# Reading the interface between a nanobody and phosphoglycolate phosphatase

The starting design was a nanobody (VHH) of 113 residues, modelled with all three of its CDR loops against a phosphoglycolate phosphatase from Actinomycetes. Every structure and binding effect described here was computed, and none was measured.

Target sequence: MPLTVGFDLDLTLVDSADGIMVSMTEAFRQVGVTIEPEQLLPMIGLPLDVTIRTFVPEADVHEARRIYRDLYLTMGIPGTKPLPGAVEAIDAIHAHHGTVLVVSAKIESAVRAVLTHVGLPVDDVVGERYAETKGAALRERGADVYVGDHPGDMIGARSAGVYAIGVTTGTHDAVALREAGADAVFADLLDFPYWLDDFVGNPT

Starting binder: QVQLQESGGGLVQPGGSLRLSCAASGTVSFKYLTGWYRQAPGKERELVASITIVGLTYYAESVEGRFTISRDNVKNTLYLQMNSLKPEDTAMYYCRDEVYGSWGQGTQVTVSS

Structure prediction before any mutation:
């Protein structure tokens, strides 16, 4: 039986918060908007334009996006590291002859750049997806499981009928993730290989 | 589960007014970027108006000057005041909170003589 496990990228597989905050704060500053970088933390995982439009007037959104995407490659990516259990989770899936998929709100080119930088051997990538559009991507790829840190990840998995795993590695707690539809919630991905052995051994 | 309930739609003549409401329930409250979308028959959903936690608003060009978005954080309710309604405003209207990404059932607005 082919196994496909999907993951969100930011704050699920990688610790990318500081890089995103630095890059986006500078992009906003260049269009005349000053924020406290910590205001961005709970927004990591949302579509980029949702985050920009929260703080940036419509007339400046296009320019802020352009600047951010440019700065992210040089300011954001270099400090990004795998989160605990990310490598182990990927290795466990491959040990079961499974496919590792990333489905992210981030643009695909940036997803691939991050994965290359951190050295995570992901098999397939789908960018610019959120909530129900993550669900469409998961169905199209035949995902059995989706793992994420954001309520939108849980909504996406549920909309596709995919087993939803929440991780509290982002800024949303277990209650928020279960309210959004998580079937299971872990503190981090170190528990994932153990869970996967049981999941594969007791298929539903 | 995120639950959003839209209300206030109905049949109105051109030039009339309606006020839409959207209540969020459970542990979910409207946060960073919230708004109203609409979908006319055979068309894609489009963003009509939005409001952010810092009070920044956006309006689609087709409704600017006629529609006003607001929210009541105490009641956890989002509003859309629609004035000078036109037949082109006929659509199913939906509210959304971008953090949770859920859609409700919508409320029908029909502008017809």
């Amino acid at each position: 039986m082919p196994l496909t496990v999907g993951f969100d990228l930011d704050l699920t597989l990688v610790d990318s918060a500081d890089g995103i905050m630095v890059s986006m704060t500078e992009a906003f500053r260049q269009v005349g908007v000053t924020i406290e970088p910590e205001q961005l933390l709970p927004m990591i995982g949302l579509p980029l334009d949702v985050t920009i439009r929260t703080f940036v007037p419509e007339a400046d959104v296009h320019e802020a996006r352009r600047i951010y995407r440019d700065l992210y490659l040089t300011m954001g990516i270099p400090g990004t590291k795998p989160l605990p259990g990310a490598v182990e989770a990927i290795d466990a899936i491959h040990a079961h002859h499974g496919t590792v998929l990333v489905v992210s709100a981030k643009i695909e080119s940036a997803v691939r750049a991050v994965l290359t930088h951190v050295g995570l051997p992901v098999d397939d990538v789908v960018g610019e997806r959120y909530a129900e559009t993550k669900g469409a991507a998961l169905r199209e790829r035949g995902a059995d499981v989706y793992v994420g840190d954001h309520p939108g990840d849980m909504i996406g998995a549920r909309s596709a009928g995919v087993y939803a795993i929440g991780v509290t590695t982002g800024t949303h707690d277990a209650v928020a993730l279960r309210e959004a539809g998580a079937d299971a919630v872990f503190a981090d991905l170190l528990d994932f290989p153990y869970w996967l052995d049981d999941f594969v051994g007791n298929p539903t | 589960q995120v639950q959003l309930q839209e209300s206030g739609g109905g049949l109105v003549q051109p030039g009339g007014s309606l006020r839409l409401s959207c209540a969020a329930s459970g542990t979910v409250s409207f946060k960073y970027l919230t708004g109203w979308y609409r979908q006319a028959p055979g068309k894609e959903r489009e963003l009509v108006a939005s409001i952010t936690i810092v009070g920044l608003t956006y309006y689609a060009e087709s409704v600017e000057g006629r529609f006003t978005i607001s929210r009541d954080n105490v009641k956890n309710t989002l509003y859309l005041q629609m004035n000078s309604l036109k037949p082109e405003d006929t659509a199913m209207y939906y509210c959304r909170d971008e953090v949770y990404g859920s859609w409700g059932q919508g409320t029908q607005v029909t502008v017809s003589s």

Residues are numbered sequentially along each chain, not by an antibody scheme. In CDR1, binder Y32 lay against target P42 and M43. In CDR2, binder T52 hydrogen-bonded to the backbone of target T54, L56 rested on target V56 and P57, and Y58 on target E58. In CDR3, the backbone of binder V99 hydrogen-bonded to target Y130.

Mutations were always made in the binder, and each candidate was compared with the parent sequence, the best design up to that point.

## Target T54 and the Y130 loop

The first candidate carried I53->T, at a CDR2 isoleucine that only grazed target T54. The resulting complex was predicted to be far looser than the parent's. No reliable pose emerged, and so light a contact does not explain the loss. The isoleucine may have supported the shape of its own loop.

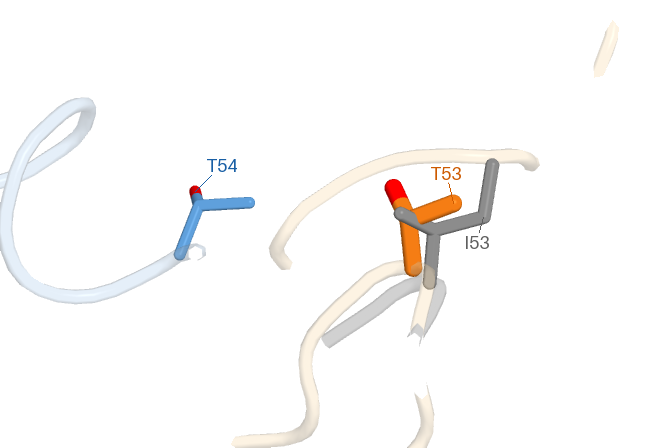
I53->T laid onto the parent's pose near target T54, with the old side chain in gray, the new one in orange and the target in blue. These views use one predicted model apiece and draw its polar contacts as dashes; the discussion ignores those that don't recur across predictions.

V99->Y altered a CDR3 residue that met target Y130 through its backbone. According to the prediction, it made the binder much better at holding the target. The tyrosine kept that hydrogen bond and reached target L46, H150 and P151, while binder Y32 gained contact with target T54. The ring probably covered surface that valine was too short to reach. This candidate became the parent sequence.

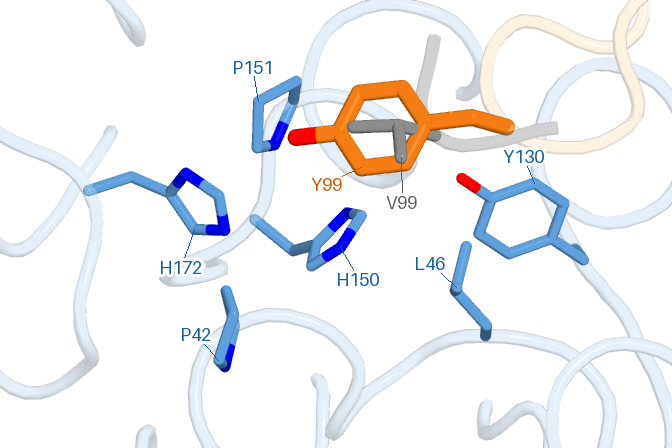
V99->Y among target L46, Y130, H150 and P151.

T52->S removed a methyl group from the residue that sat against target T54 and hydrogen-bonded to its backbone. In this binder, the mutation boosted predicted binding. Serine preserved both interactions, so the contacts alone do not explain the gain, though a smaller residue may have fitted more easily into a tight space. S52 was carried forward alongside Y99.

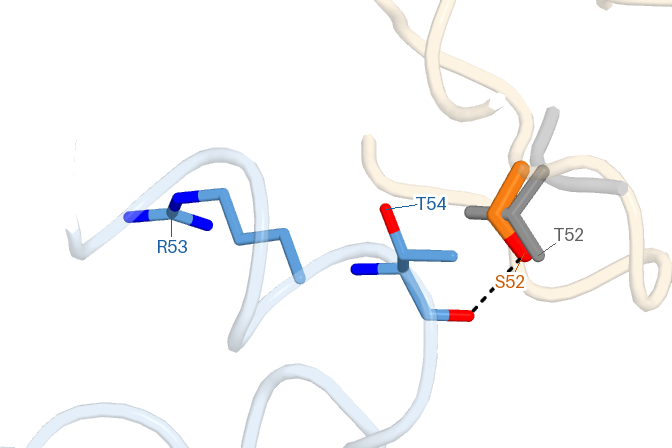
T52->S beside target R53 and T54.

## The helix at target V50 and the loops on either side

L33->M replaced a CDR1 leucine that rested on target V50 and R53. Once it was introduced, the design was expected to be a much weaker binder, and it could not be placed on the target with confidence. Methionine is also hydrophobic, but it is longer and more flexible, which suggested that shape mattered here.

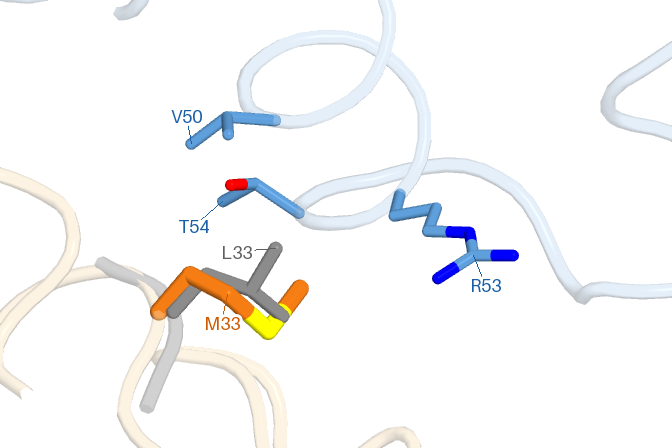
L33->M near target V50, R53 and T54.

In L56->W/Y100->L, the old leucine had lain on target F55, V56 and P57, and the old tyrosine had only brushed target Y130, A131 and I155. When assessed, the candidate was predicted to perform much like the parent. W56 kept the leucine's partners and added a hydrogen bond to the backbone of target F55. L100 met target P151, and binder Y99 gained contacts with target P42 and H172, but binder V54 lost target F55. The mutations may have been individually neutral or may have offset each other. Neither was kept.

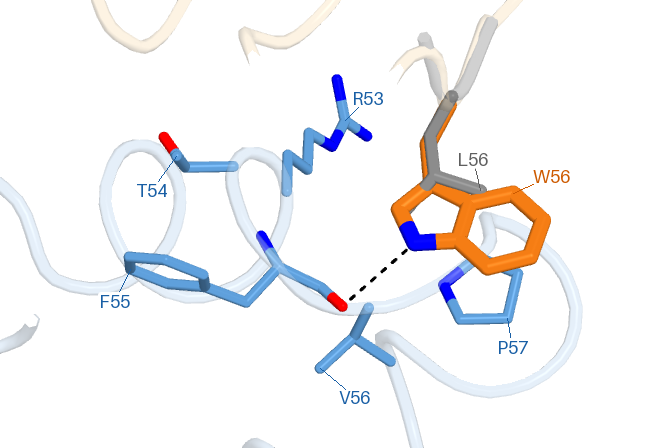
L56->W beside target F55, V56 and P57.

L33->V shortened the leucine lying on target V50 and R53. This variant was modelled as binding far less tightly than the parent. Valine still touched both residues and added target T54, while binder V54 lost target F55. A shorter side chain that branches close to the backbone probably filled the space differently. As with methionine, being hydrophobic was not enough.

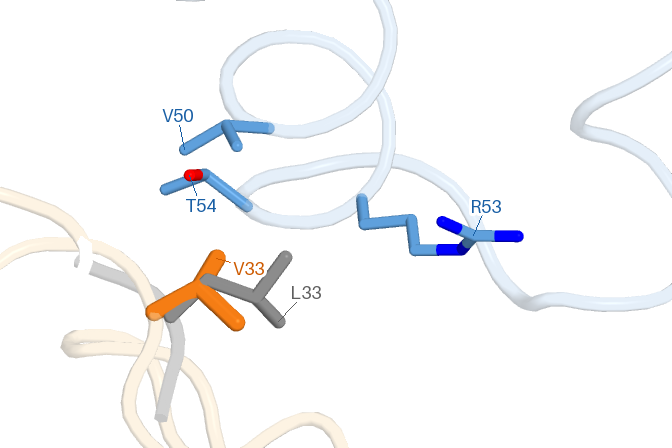
L33->V with target V50, R53 and T54.

Y32->W/S52->G enlarged the ring that touched target M43 and T54 and removed the side chain of the serine bonded to target T54. The complex was likely to be far looser than the parent's, and no dependable pose was found. Tryptophan may have crowded the surface, or glycine may have cost a hydrogen bond and loosened CDR2. The pair could not distinguish these explanations.

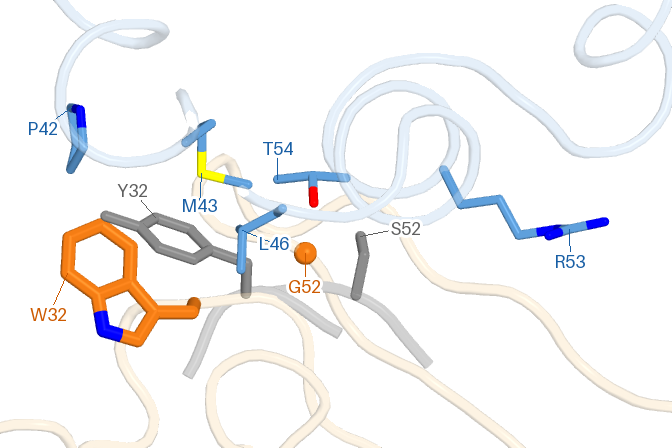
Y32->W/S52->G near target M43, L46, R53 and T54.

L56->I/Y99->D changed the leucine on target F55, V56 and P57, together with the tyrosine that touched target L46, H150 and P151 and hydrogen-bonded to Y130 and H172. The prediction was that the pair made the binder better at holding the target. I56 retained target F55 and P57, whereas D99 only skimmed target L46, P47, V50 and Y130. Binder Y100 now reached target L46 and H150, binder T27 met target E179, and binder E98 lost target V50.

Y100 seemed to have taken over surface vacated by the ring at 99, although neither mutation could be credited alone. The parent sequence now carried S52, I56 and D99.

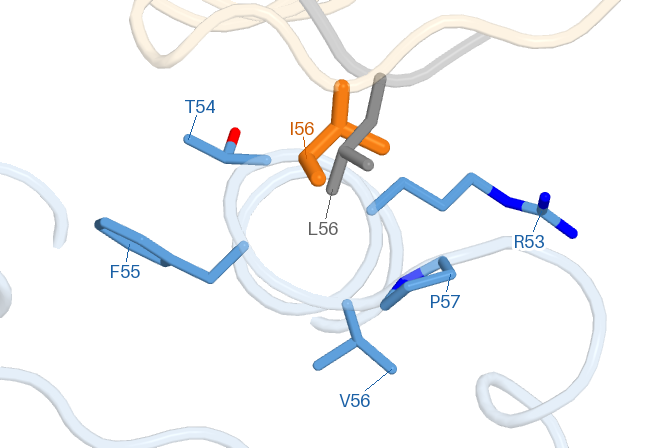
L56->I next to target F55, V56 and P57.

## CDR2 at target T54 and CDR3 between L46 and I155

S52->Q lengthened the residue that hydrogen-bonded to the backbone of target T54. It sharply reduced predicted binding and left the pose uncertain. Glutamine can donate hydrogen bonds, but it probably needed more room than this close approach allowed, consistent with the earlier preference for serine over threonine.

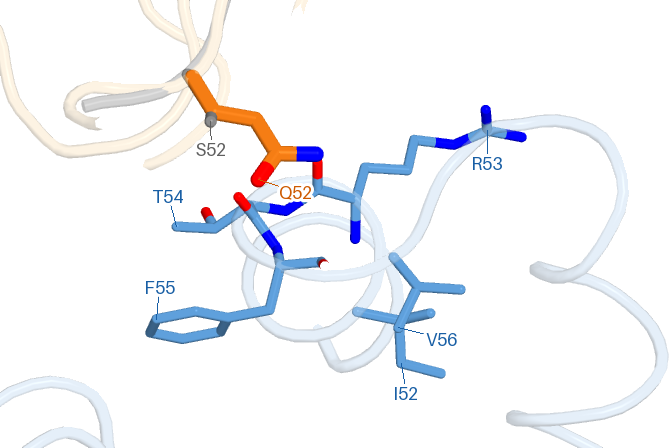
S52->Q laid onto the parent's pose by target R53, T54 and F55.

Y100->F removed the hydroxyl from a ring that now lay against target L46, Y130, H150, P151 and I155. With this mutation, the design became a weaker binder in the model. Phenylalanine kept all of those partners except L46. The hydroxyl may have extended the side chain's reach or helped to orient the ring.

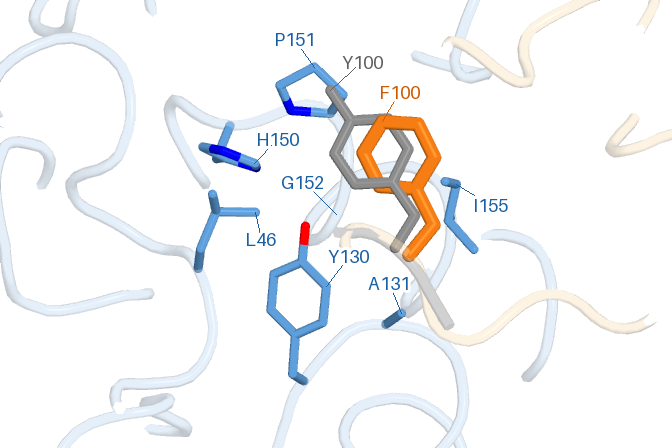
Y100->F among target L46, Y130, H150, P151 and I155.

D99->S took the charge from a residue only loosely in touch with target L46, P47, V50 and Y130. This candidate was predicted to underperform the parent. S99 made a backbone hydrogen bond to target Y130, but binder Y100 lost target L46. In this parent, position 99 may have mattered mainly through how it set up its neighbour.

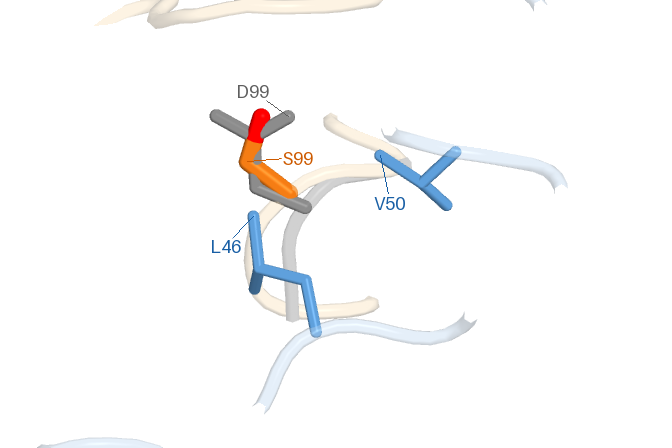
D99->S near target L46 and V50.

Y100->Q put a flexible amide in place of the ring spanning target L46, Y130, H150, P151 and I155. The variant was expected to bind much less tightly than the parent. Of those partners, glutamine retained only I155, and a new hydrogen bond from binder S50 to target R53 evidently did not compensate. Since phenylalanine had cost less, the broad aromatic face probably supplied much of the value of Y100.

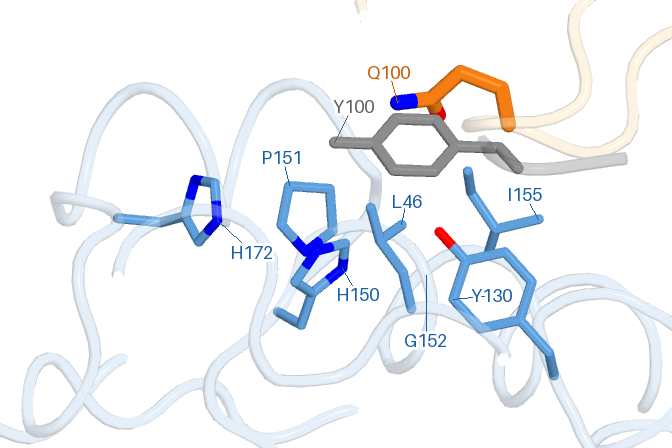
Y100->Q with target L46, Y130, H150, P151 and I155.

S52->D placed a carboxylate where serine had hydrogen-bonded to the backbone of target T54. The modelled complex was far looser than the parent's, with no trustworthy pose. Aspartate is larger than serine, and its charged side chain cannot donate a hydrogen bond, so it would be poorly suited to facing a backbone carbonyl at close range.

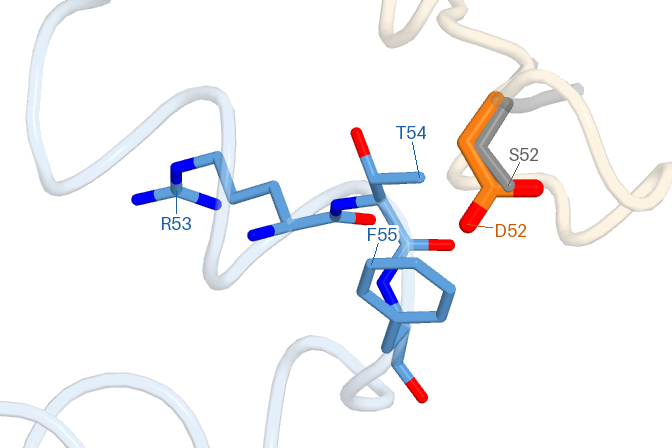
S52->D laid onto the parent's pose beside target R53, T54 and F55.

D99->E kept the charge but lengthened the side chain that skimmed target L46, P47, V50 and Y130. According to the prediction, the binder became much worse at holding the target. E99 settled onto target L46 and made a backbone hydrogen bond to Y130, and binder E98 regained target V50. Binder Y100, however, lost both target L46 and H150. Glutamate may have displaced the ring without offering the broad surface that a tyrosine at 99 once had.

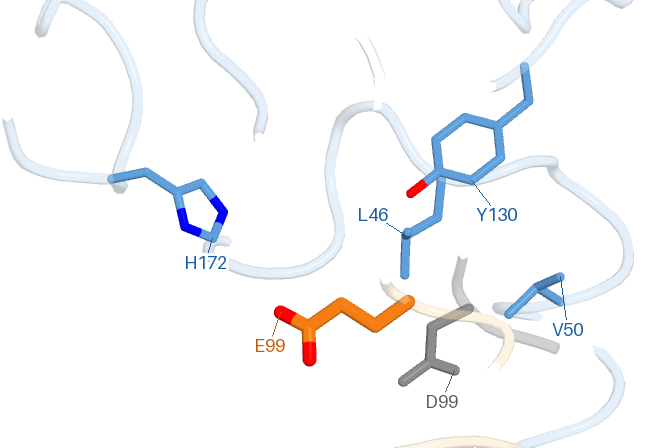
D99->E among target L46, V50, Y130 and H172.

## The rim at target E58 and the CDR1 contacts

Y58->H exchanged the CDR2 ring that rested on target E58. In this binder, it reduced predicted binding. Histidine hydrogen-bonded to target R53 and E58 and to the backbones of R53 and V56, and it also touched P57. Across the interface, binder Y100 lost target L46. The new polar bonds may have shifted the binder, or merely replaced bonds that these groups already made with water.

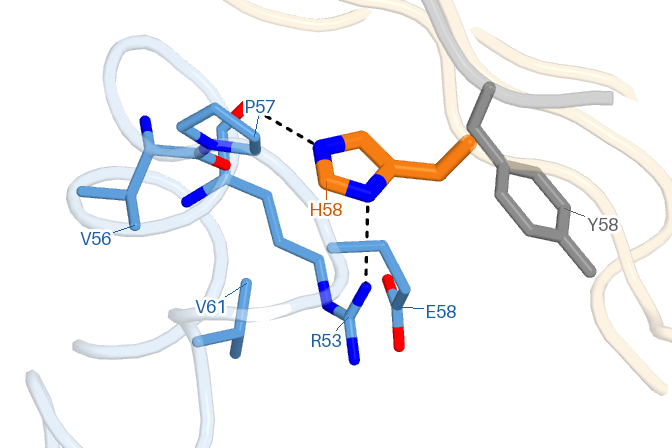
Y58->H with target R53, V56, P57 and E58.

Y32->E/D99->N replaced the ring then lying on target M43 and L46, along with the aspartate that lightly touched target L46, P47, V50 and Y130. Once both were introduced, the design was expected to be a far weaker binder, and its placement was unresolved. A charge against two hydrophobic residues was a plausible cause, but the asparagine could also have contributed.

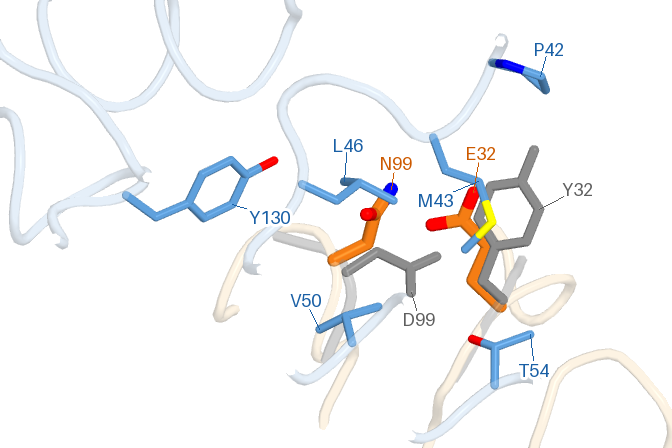
Y32->E/D99->N laid onto the parent's pose near target M43, L46, V50 and Y130.

Y58->K put a positive charge in place of the ring on target E58. On assessment, the candidate was predicted to fall far short of the parent. Lysine formed a salt bridge with target E58 and a hydrogen bond to the backbone of R53, but it also came close to the positive charge of R53. Binder V54 lost target F55, and binder Y100 lost target L46 and H150. Repulsion and poorer seating probably outweighed the salt bridge.

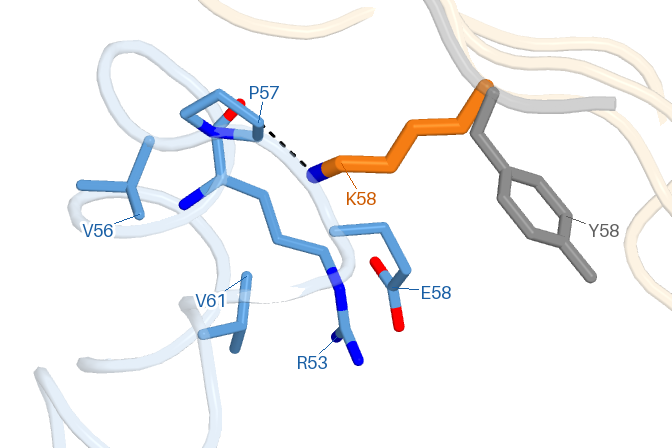
Y58->K beside target R53, V56, P57 and E58.

Y32->F/L33->I made conservative changes to the tyrosine on target M43 and L46 and the leucine on target V50 and R53. The variant was predicted to bind far less tightly than the parent. Both new residues kept the old partners and F32 added target P42, yet binder I56 lost target F55 and binder Y100 lost target L46. Isoleucine branches near the backbone as valine does, making it a reasonable suspect, but its effect was not separated from that of the missing hydroxyl.

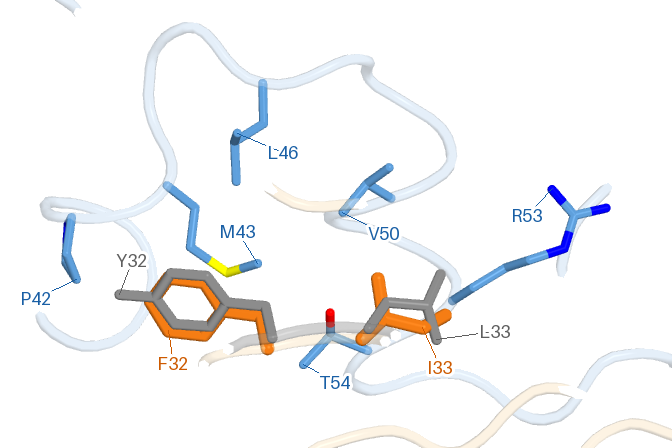
Y32->F/L33->I among target P42, M43, L46, V50 and R53.

## What the target wants from a binder

The best design overall differed from the start by T52->S/L56->I/V99->D. It had a confidently modelled interface and was predicted to bind far better than the starting nanobody.

Final binder: QVQLQESGGGLVQPGGSLRLSCAASGTVSFKYLTGWYRQAPGKERELVASISIVGITYYAESVEGRFTISRDNVKNTLYLQMNSLKPEDTAMYYCRDEDYGSWGQGTQVTVSS

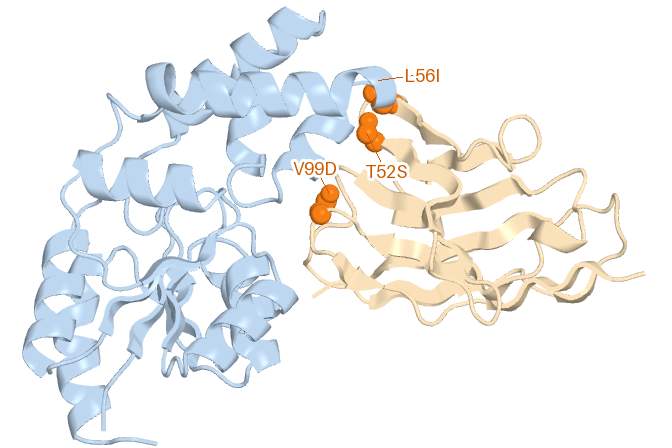
The whole final complex, with the target in pale blue, the binder in pale orange and the side chains that differ from the start as orange spheres.

The predictions favored an aromatic side chain from CDR3 on the patch formed by target L46, H150 and P151. Tyrosine served there first from binder position 99 and later from 100, where it also covered target Y130 and I155. In the later arrangement, aspartate suited position 99 better than serine or glutamate.

Along the helix bearing target V50 and T54, they favored a close fit: leucine at binder 33, a small hydroxyl side chain at 52, preferably serine, and isoleucine over threonine at 53. Binder V54 and I56 provided hydrophobic cover for target F55, and tyrosine was preferred at binder 58 against target E58. Binder Y32 on target M43 and L46 seemed worth keeping, although it was never mutated alone. Binder T27 added a hydrogen bond to target E179 that no mutation tested directly.

The models argued against longer or charged side chains at binder 52, reshaping the leucine at 33, giving up the ring at 100, and placing a positive charge near target R53. They also gave reason to distrust a new hydrogen bond or salt bridge when it came with lost packing elsewhere, especially between binder Y100 and target L46.